# Refining a Helical Minibinder Against a RusA-Family Endonuclease

The target is a RusA family crossover junction endodeoxyribonuclease from Oligoflexus, possibly a single domain of it. Enzymes of this family cut the four-way DNA junctions formed during recombination.

Target sequence: MKRSPARNADRAQINVERQSVDTTKFTIPIEPEGKKEARRTRGGHVFKHPDTRKRMDEIAESICSQYQGELLRGPLQVLIVAYRSRPKSKPKAVYVDVKPDWDNISKLVCDAATQSGVLWDDDCQIVDGRSIKLYAPPGEPGWIELFVRRHPAATLSKQAAAVSTEALWDTMYVA

The binder is a 63-residue helical minibinder.

Starting design: SIEEIAEIFLFLLKNKLASKEELKKMFKEILDLAEKNGEIGIRSNFLQEVSDEYPEFFFDYFF

Here is the predicted structure of the unmutated complex.
Amino acid sequence: MKRSPARNADRAQINVERQSVDTTKFTIPIEPEGKKEARRTRGGHVFKHPDTRKRMDEIAESICSQYQGELLRGPLQVLIVAYRSRPKSKPKAVYVDVKPDWDNISKLVCDAATQSGVLWDDDCQIVDGRSIKLYAPPGEPGWIELFVRRHPAATLSKQAAAVSTEALWDTMYVA
Amino acid sequence: SIEEIAEIFLFLLKNKLASKEELKKMFKEILDLAEKNGEIGIRSNFLQEVSDEYPEFFFDYFF
Repeated sequence: MKRSPARNADRAQINVERQSVDTTKFTIPIEPEGKKEARRTRGGHVFKHPDTRKRMDEIAESICSQYQGELLRGPLQVLIVAYRSRPKSKPKAVYVDVKPDWDNISKLVCDAATQSGVLWDDDCQIVDGRSIKLYAPPGEPGWIELFVRRHPAATLSKQAAAVSTEALWDTMYVA
Repeated sequence: SIEEIAEIFLFLLKNKLASKEELKKMFKEILDLAEKNGEIGIRSNFLQEVSDEYPEFFFDYFF
């Protein structure tokens, strides 16, 4: 039976991993419009507008064409920066405080990422996500930036799995 | 101007003439100023080139 000589190495590995995560980024040259004008019906029925389907397919294709890594597994942190094309009526606004809603944009992007089949298994893996709605620079089209990385706390969960339950309780200093 | 600062940033980035920490500080300053001024001085190529090279700067700024 092997003795575990790696106790010191496990501690060093755990500490180093807390500080370093790789970030994957996608530039998606697609206007961050929800299909809000097309998604509503007068009867309250959910209507899947063809433009919404097309836009989701375009986002998924963009992700697929840019990603060369392995499927991301485990807890993920996601940032979506949506740059909406700037209307002439808002020459100095920074934040987009009109439709589409930030959660509709986030859902579309995350559903498209899942549909791509290359990035993650399911967007339920996103344990910490944020979306920001900004205006693009004047005179420029809108676009979407998607950032993905393993959640830093996933390193802590790995650390906990490597330490016995009894050792973990001892380090918590229960008096 | 923000445009001039952004051009200096991209020059430093492309030619590897500044450390990552120096560039991160400049990035924050550029975005803070752009927020104050309504983004007049930032172009899409600046944002995309930075996100290509240092995507973690966006996590650090927006999270």

Every structure and every change in binding described here was computed by a structure prediction model; none was measured.

In the starting model, the binder's third and fourth helices carry most of the interface. Ser51 and Asp52 of the binder hold the target's Lys25, and Ser44, Leu47 and Gln48 lie near the target's Trp143. Further on, the binder's Phe58, Phe59, Phe62 and Phe63 cover a largely nonpolar strand surface that includes the target's Leu79 and Phe147. At the other end, Glu35 hydrogen-bonds to the target's Tyr95. Each step below altered the incumbent, the best design so far.

## Step 1: p.Ile40Val and p.Phe63His

The mutations p.Ile40Val, in helix 3, and p.Phe63His, in the C-terminal loop, were made together, and predicted affinity decreased. The incumbent stayed. Phe63 had packed on the target's Gln77, Val78, Leu79, Gly129 and Arg130; His63 only grazed Gln77, Asp128 and Arg130. Val40 gained contact with the target's Arg86 and Lys92, but the binder shifted and Glu35 lost Tyr95. The smaller, more polar His probably covered the nonpolar surface less well.

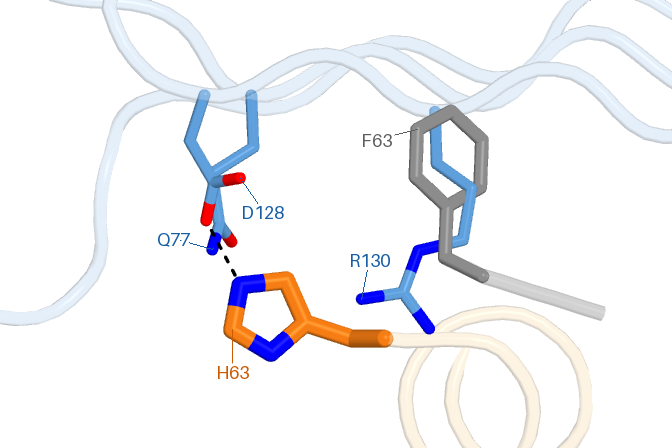
The p.Phe63His mutation near the target's Gln77, Asp128 and Arg130, with the old side chain in gray, the new one in orange and the target's residues in blue. Throughout, dashed lines are the polar contacts of just the one model drawn; the description keeps to bonds found in a majority of the models.

## Step 2: p.Arg43Val and p.Phe59Leu

With p.Arg43Val in helix 3 and p.Phe59Leu in helix 4, the design was predicted to bind more weakly, so the incumbent was kept. Arg43 had only brushed the target's Pro137 and Glu140, and Val43 had no steady contact. Phe59 had spanned seven target residues, from Thr23 to Arg149; Leu59 kept Leu79, Phe147 and Arg149. The binder also shifted, costing Ser44 its hydrogen bonds to the target's Glu140. The contacts cannot say which mutation mattered more.

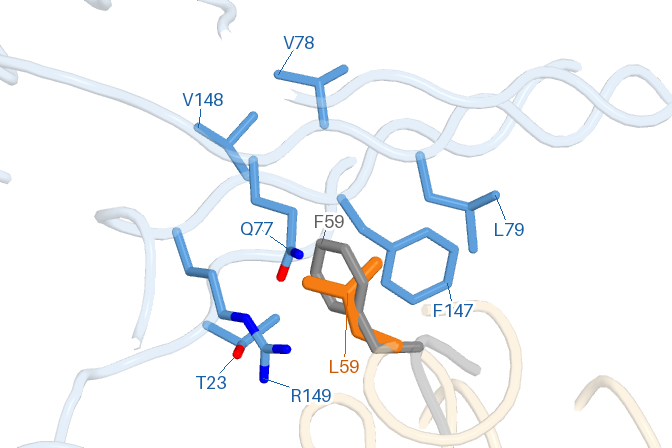
The p.Phe59Leu mutation among the target's Thr23, Gln77, Val78, Leu79, Phe147, Val148 and Arg149.

## Step 3: p.Ile40Val and p.Glu56Asp

Here p.Ile40Val was paired with p.Glu56Asp, at the start of helix 4. Predicted binding was improved, and the double mutant became the incumbent. The contacts do not explain why. Ile40 had only grazed the target's Pro138, and Val40 touched nothing steadily. Glu56 had lightly met the target's Thr23; Asp56 did the same and also came near Arg149.

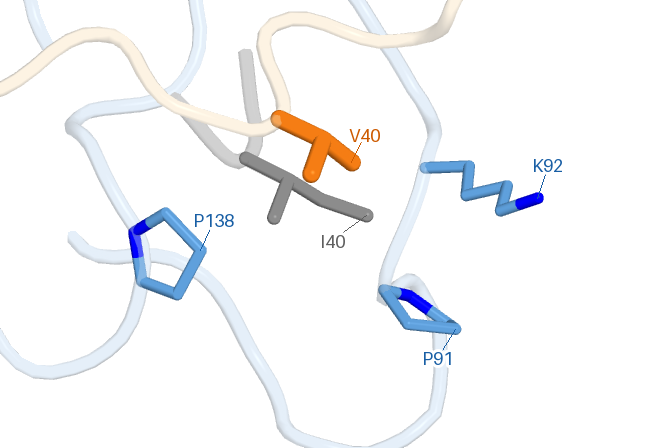
The p.Ile40Val mutation near the target's Pro91, Lys92 and Pro138.

## Step 4: p.Glu21Asp and p.Phe63His

When p.Glu21Asp in helix 2 was combined with p.Phe63His, predicted affinity fell sharply, and the incumbent stood. Residue 21 touched no target residue before or after. His63 formed side-chain hydrogen bonds to the target's Gln77 and Asp128, and its backbone bonded to Arg130, but the packing of Phe63 was gone. The binder shifted too, and Glu35 again lost Tyr95. Presumably the new polar contacts did not repay the lost nonpolar cover.

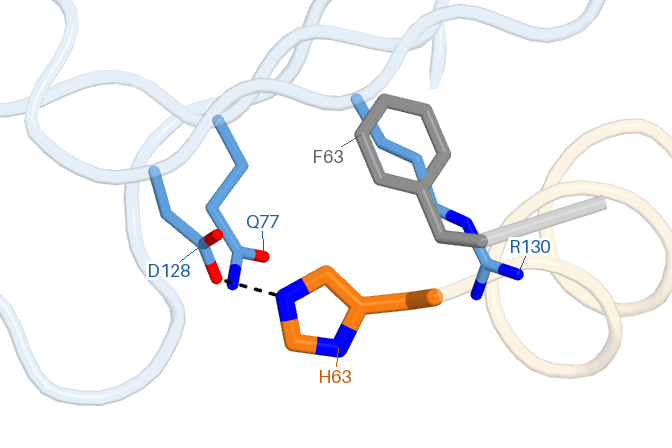
The p.Phe63His mutation beside the target's Gln77, Asp128 and Arg130, with the old binder laid onto the new pose.

## Step 5: p.Gln48Ala and p.Phe59Trp

The pair p.Gln48Ala, in helix 3, and p.Phe59Trp, in helix 4, was predicted to bind far more weakly. The incumbent was retained. Gln48 had packed on the target's Trp143, and Phe59 on a broad patch from Thr23 to Arg149. The model gave no placement of the mutant reliable enough to read new contacts from. Trp is bulkier than Phe and may not have fitted, but the loss cannot be assigned to either mutation.

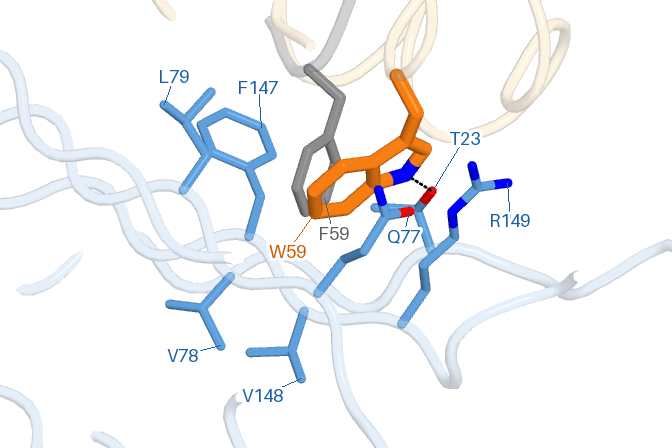
The p.Phe59Trp mutation among the target's Thr23, Gln77, Val78, Leu79, Phe147, Val148 and Arg149.

## Step 6: p.Phe58His and p.Phe63Leu

Two aromatic residues were replaced, by p.Phe58His in helix 4 and p.Phe63Leu in the loop, and predicted binding was reduced. The incumbent did not change. His58 still packed on the target's Phe147, as Phe58 had. Leu63 kept only Gln77 of the five target residues that Phe63 had covered. Leu is nonpolar but smaller than Phe, so reduced coverage is a likely contributor, although the binder also shifted.

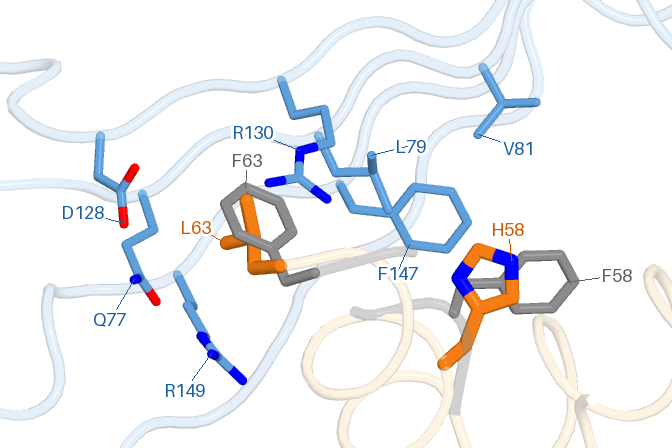
The p.Phe63Leu and p.Phe58His mutations near the target's Gln77, Leu79, Val81, Asp128, Arg130, Phe147 and Arg149.

## Step 7: p.Glu35Lys and p.Phe62Leu

Helix 2 received p.Glu35Lys and helix 4 received p.Phe62Leu. Predicted affinity was much lower, leaving the incumbent in place. Glu35 had packed on the target's Val94 and Tyr95 and hydrogen-bonded to Tyr95. Phe62 had packed on the target's Leu79, Val81, Ile132 and Leu134. One mutation reversed a charge and the other trimmed an aromatic ring, but the mutant had no trustworthy modelled placement, so their effects cannot be separated.

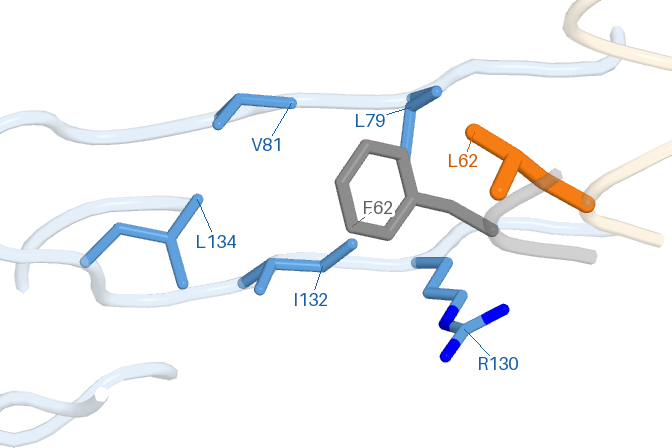
The p.Phe62Leu mutation near the target's Leu79, Val81, Arg130, Ile132 and Leu134.

## Step 8: p.Gln48Arg and p.Phe59Ile

After p.Gln48Arg in helix 3 and p.Phe59Ile in helix 4, the design was predicted to bind more tightly, and it became the incumbent. Arg48 kept its packing on the target's Trp143 and added a salt bridge with Glu140, a sensible pairing of opposite charges. Ile59 touched fewer target residues than Phe59, keeping Thr23, Leu79 and Arg149. The binder shifted: Val40 now packed on the target's Arg86 and Lys92, and Arg43 on Val94, while Glu35 lost Tyr95. The gain belongs to the pair.

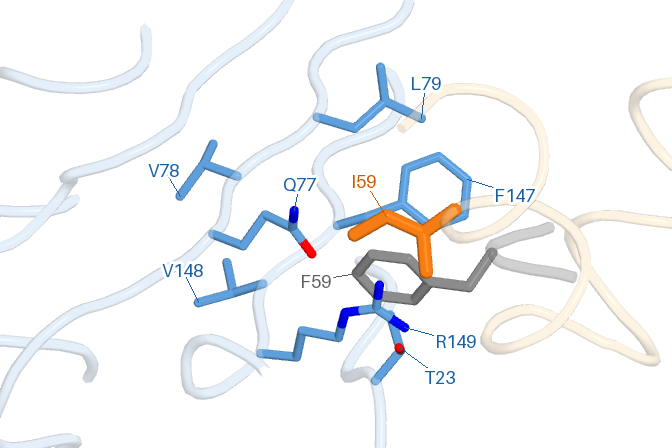
The p.Phe59Ile mutation among the target's Thr23, Gln77, Val78, Leu79, Phe147, Val148 and Arg149.

## Step 9: p.Arg43Lys and p.Arg48Gln

Two helix 3 arginines were changed, by p.Arg43Lys and p.Arg48Gln, and predicted binding was greatly reduced. The incumbent held. Lys43 lost the packing of Arg43 on the target's Val94. Gln48 lost the salt bridge with the target's Glu140 and only skimmed Lys25, Trp143 and Glu145. Losing a positive charge opposite Glu140 probably hurt, but the binder also shifted, and neither mutation was tested alone.

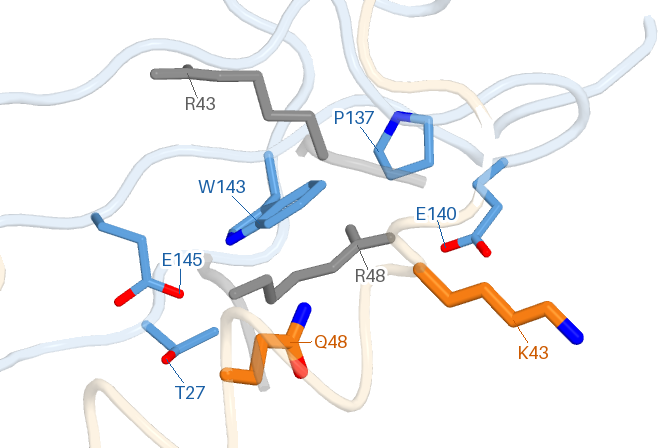
The p.Arg48Gln and p.Arg43Lys mutations near the target's Thr27, Pro137, Glu140, Trp143 and Glu145, with the old binder laid onto the new pose.

## Step 10: p.Arg43Tyr and p.Leu47Ile

For p.Arg43Tyr with p.Leu47Ile, both in helix 3, predicted affinity was lower, and the incumbent remained. Yet Tyr43 kept the target's Val94 and added Leu134, while Ile47 grazed the target's Tyr83 and Leu134 just as Leu47 had. The listed contacts do not account for the loss.

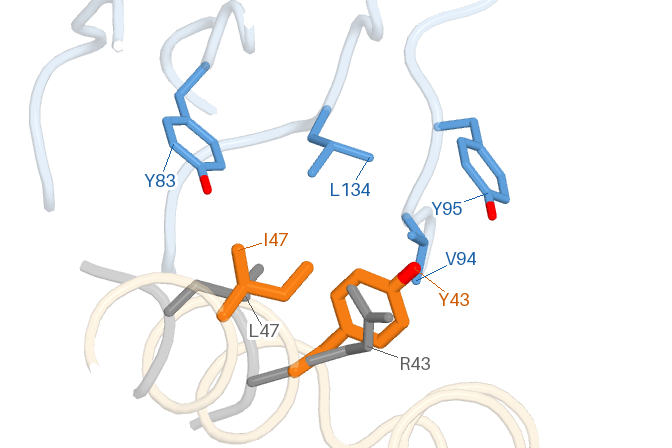
The p.Arg43Tyr and p.Leu47Ile mutations near the target's Tyr83, Val94, Tyr95 and Leu134.

## Step 11: p.Leu13Phe, p.Leu23Val and p.Glu35Arg

This step joined p.Leu13Phe in helix 1 with p.Leu23Val and p.Glu35Arg in helix 2. The triple mutant was predicted to bind much more weakly, so it was not carried forward. Residues 13 and 23 never touched the target. Glu35 had packed on the target's Val94, whereas Arg35 only grazed Tyr95. The binder shifted, and Val40 lost the target's Arg86 and Lys92. Swapping a negative charge for a positive one may have contributed, but the two buried or distant changes cannot be excluded.

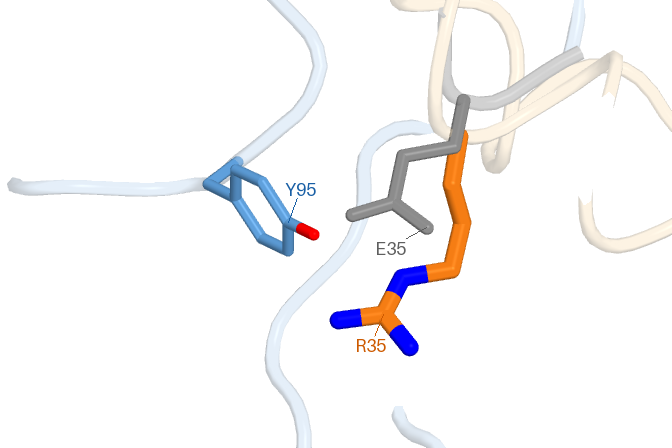
The p.Glu35Arg mutation near the target's Tyr95, with the old binder laid onto the new pose.

## Step 12: p.Ala18Val and p.Phe63Asn

The loop mutations p.Ala18Val and p.Phe63Asn together caused a large drop in predicted affinity. The incumbent was unchanged. Residue 18 had no target contact in either version. Phe63 had packed on the target's Gln77, Val78, Asp128, Gly129 and Arg130, whereas Asn63 made only slight contact with Gln77, Asp128 and Arg130. A small polar side chain is likely a poor replacement for an aromatic ring here.

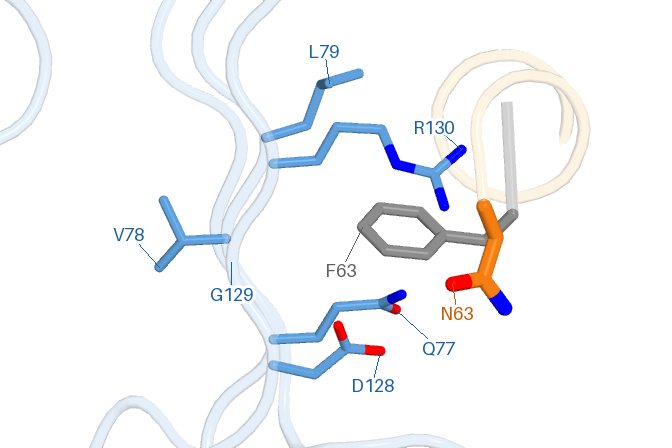
The p.Phe63Asn mutation near the target's Gln77, Val78, Leu79, Asp128, Gly129 and Arg130.

## Step 13: p.Lys16Glu and p.Asp52Asn

With p.Lys16Glu in a loop and p.Asp52Asn in helix 3, predicted binding was essentially unchanged, and the incumbent was kept. Residue 16 touched nothing on the target. Asp52 had formed a salt bridge with the target's Lys25 while sitting close to the like-charged Glu145; Asn52 hydrogen-bonded to Lys25 instead. Losing both an attraction and a repulsion may have roughly balanced out.

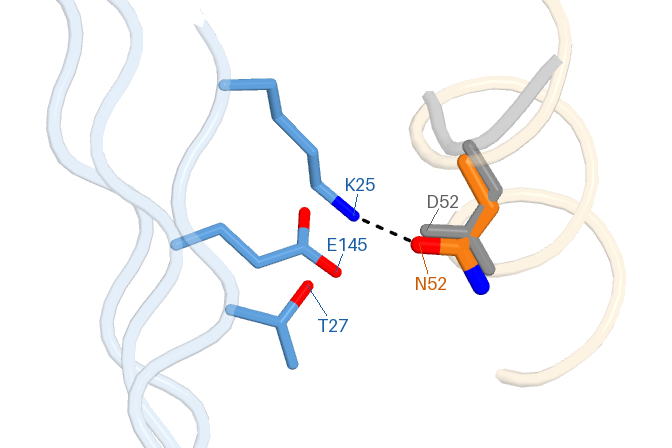
The p.Asp52Asn mutation near the target's Lys25, Thr27 and Glu145.

## Step 14: p.Lys16Glu and p.Phe62Met

Replacing Phe62 in helix 4 through p.Phe62Met, alongside p.Lys16Glu, left predicted affinity about the same. The incumbent was not replaced. Met62 kept the packing on the target's Leu79 and Ile132, and its backbone still hydrogen-bonded to Arg130. Glu16 merely grazed the target's Gln19. Met is also large and nonpolar, which probably explains why it could stand in for Phe.

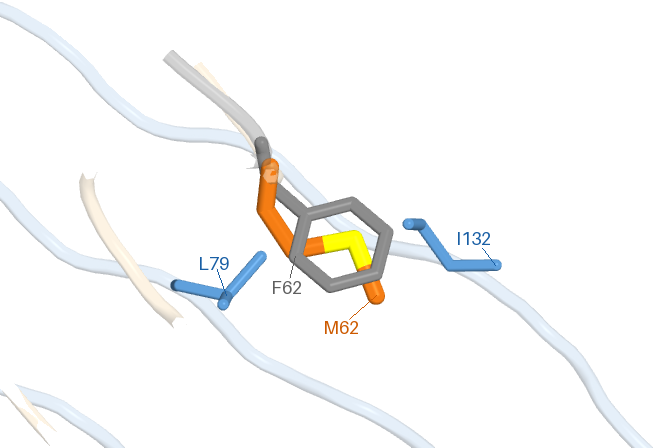
The p.Phe62Met mutation near the target's Leu79 and Ile132.

## Step 15: p.Lys16Arg, p.Glu35Ser and p.Leu47Pro

The combination of p.Lys16Arg, p.Glu35Ser and p.Leu47Pro was predicted to bind far more weakly, and the incumbent stayed. Arg16 made no steady contact. Ser35 only brushed the target's Val94, on which Glu35 had packed, and Pro47 lost the light touches on the target's Tyr83 and Leu134. Proline tends to disrupt helices, so p.Leu47Pro is a plausible cause, though not an isolated one.

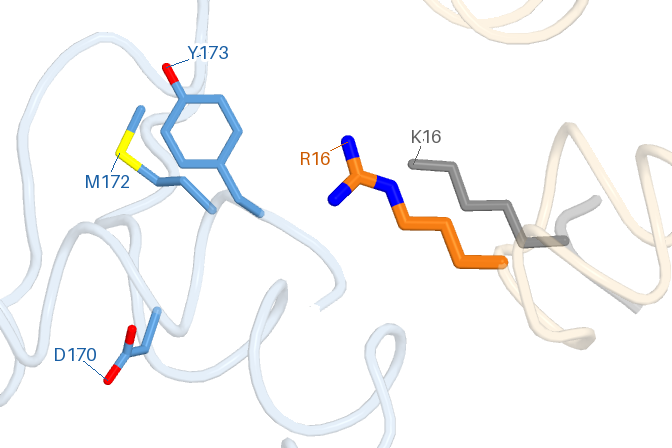
The p.Lys16Arg mutation near the target's Asp170, Met172 and Tyr173.

## Step 16: p.Asp56Ser and p.Phe63His

Joining p.Asp56Ser in helix 4 to p.Phe63His sharply reduced predicted binding; the incumbent survived. Asp56 had packed on the target's Val21 and hydrogen-bonded to both the side chain and backbone of Thr23. Ser56 kept only the side-chain bond. His63 packed on the target's Gln77 and Asp128 and hydrogen-bonded to the backbone of Val78, but lost Gly129 and Arg130. Reduced packing at both sites probably mattered, in unknown proportions.

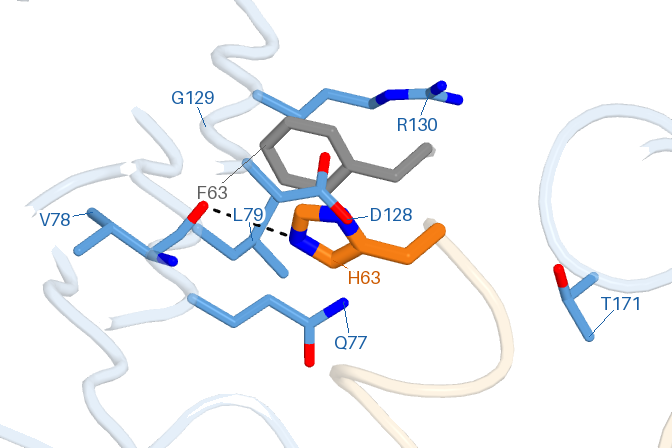
The p.Phe63His mutation near the target's Gln77, Val78, Leu79, Asp128, Gly129, Arg130 and Thr171.

## Step 17: p.Lys16Arg, p.Ser44Ile and p.Ile59Met

The mutations p.Lys16Arg, p.Ser44Ile and p.Ile59Met were introduced together, and predicted affinity increased. The triple mutant became the incumbent. Arg16 touched nothing. Ser44 had hydrogen-bonded to the backbone of the target's Tyr135 and packed on Pro137; Ile44 gave up that bond and packed on Ala136, Pro137 and Trp143. Met59 kept the contacts of Ile59 and added the target's Gln77 and Phe147. Greater nonpolar contact is the likely benefit, but the share of each mutation is unknown.

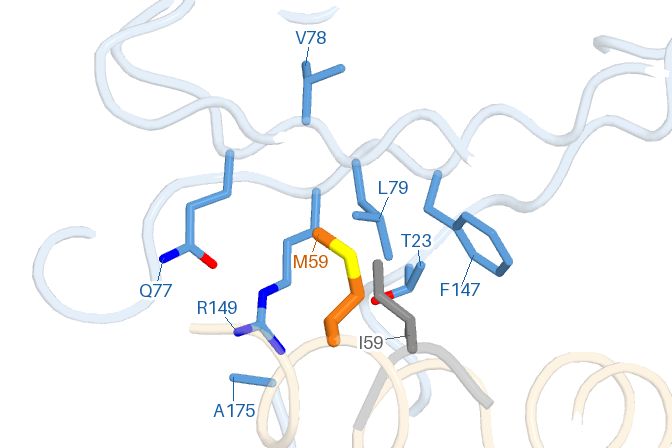
The p.Ile59Met mutation near the target's Thr23, Gln77, Leu79, Phe147 and Arg149, with Val78 and Ala175 also drawn.

## Step 18: p.Ile44Ser, p.Asp56Glu and p.Met59Phe

Once p.Ile44Ser, p.Asp56Glu and p.Met59Phe were combined, the design was predicted to bind more weakly, and the incumbent was retained. Ser44 regained its bond to the backbone of the target's Tyr135 but lost Ala136 and Trp143. Glu56 kept packing on Thr23 but lost the target's Val21 and Asp22 and its hydrogen bonds. Phe59 actually touched more of the target, adding Val78 and Val148. That wider contact evidently did not offset the other changes, which included a shift of the binder.

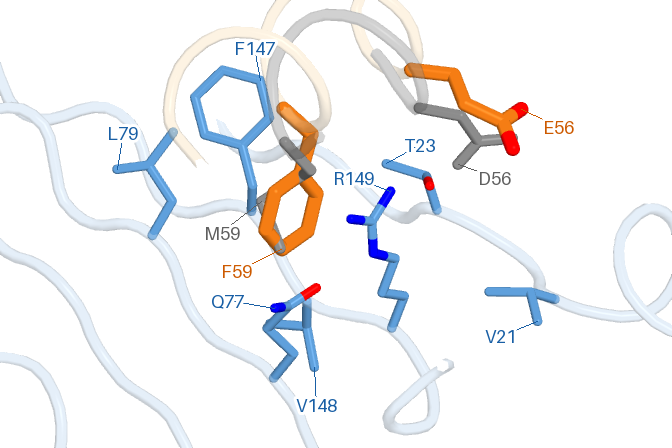
The p.Met59Phe and p.Asp56Glu mutations near the target's Val21, Thr23, Gln77, Leu79, Phe147, Val148 and Arg149.

## Step 19: p.Gly38Glu and p.Val40Glu

Two acidic residues were added, by p.Gly38Glu in a loop and p.Val40Glu in helix 3, and predicted binding was reduced. The incumbent stayed as it was. Glu38 formed a salt bridge with the target's Lys92, and Glu40 formed one with Arg86. However, Glu40 no longer packed on Lys92, and Ile44 lost Ala136. The added charge pairs seemingly did not compensate for the disturbed packing.

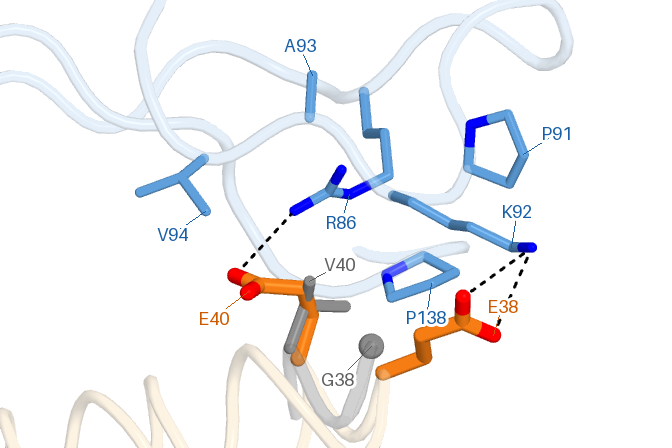
The p.Val40Glu and p.Gly38Glu mutations near the target's Arg86, Pro91, Lys92, Ala93, Val94 and Pro138.

## The best design and what this target wants

The best design overall was the triple mutant from step 17. It is predicted to bind far more tightly than the starting design, from which it differs by p.Lys16Arg, p.Ile40Val, p.Ser44Ile, p.Gln48Arg, p.Glu56Asp and p.Phe59Met.

Final design: SIEEIAEIFLFLLKNRLASKEELKKMFKEILDLAEKNGEVGIRINFLREVSDEYPDFFMDYFF

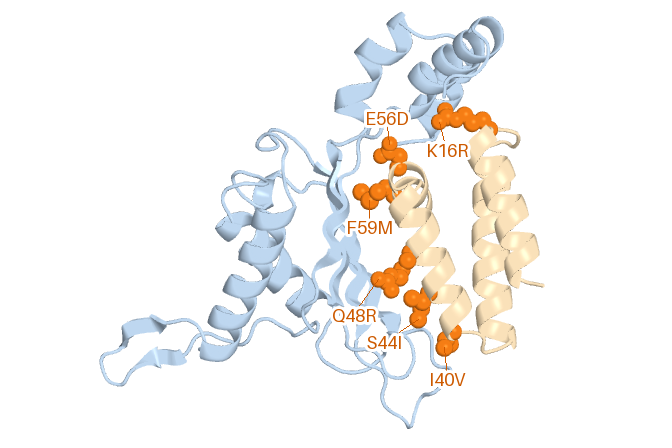
The whole final complex, with the target in pale blue, the binder in pale orange and the side chains that differ from the start as orange spheres.

The predictions favor a binder that covers the target's strand surface with large nonpolar side chains. Phe63 looks most demanding: His, Leu and Asn all appeared in weaker designs, even where His gained hydrogen bonds, although each came with another mutation. Position 62 seems to need a large nonpolar residue, and Met served about as well as Phe. At position 59, Ile and then Met accompanied gains, while Leu, Trp and a return to Phe accompanied losses. Contact count alone is therefore a poor guide there.

In helix 3, the predictions favor Ile44 against the target's Ala136, Pro137 and Trp143, and Val40 beside Arg86 and Lys92. Arg43 is best kept, since Val, Lys and Tyr all came with losses. Arg48 is also favored, though its modelled salt bridge with Glu140 is absent from the final interface, where it packs on Trp143.

Polar residues matter at the edges. Ser51 and Asp52 hold the target's Lys25, and Asn52 was tolerated. Asp56 bonds to Asp22 and Thr23, and both Ser and Glu there came with losses. Glu35 was replaced by Lys, Arg and Ser, each time in a much weaker design, so it is safest left alone. The predictions advise against polar replacements for Phe63, proline within helix 3, and new acidic residues at positions 38 and 40. Because most mutations were tested in company, these are preferences to test singly, not settled rules.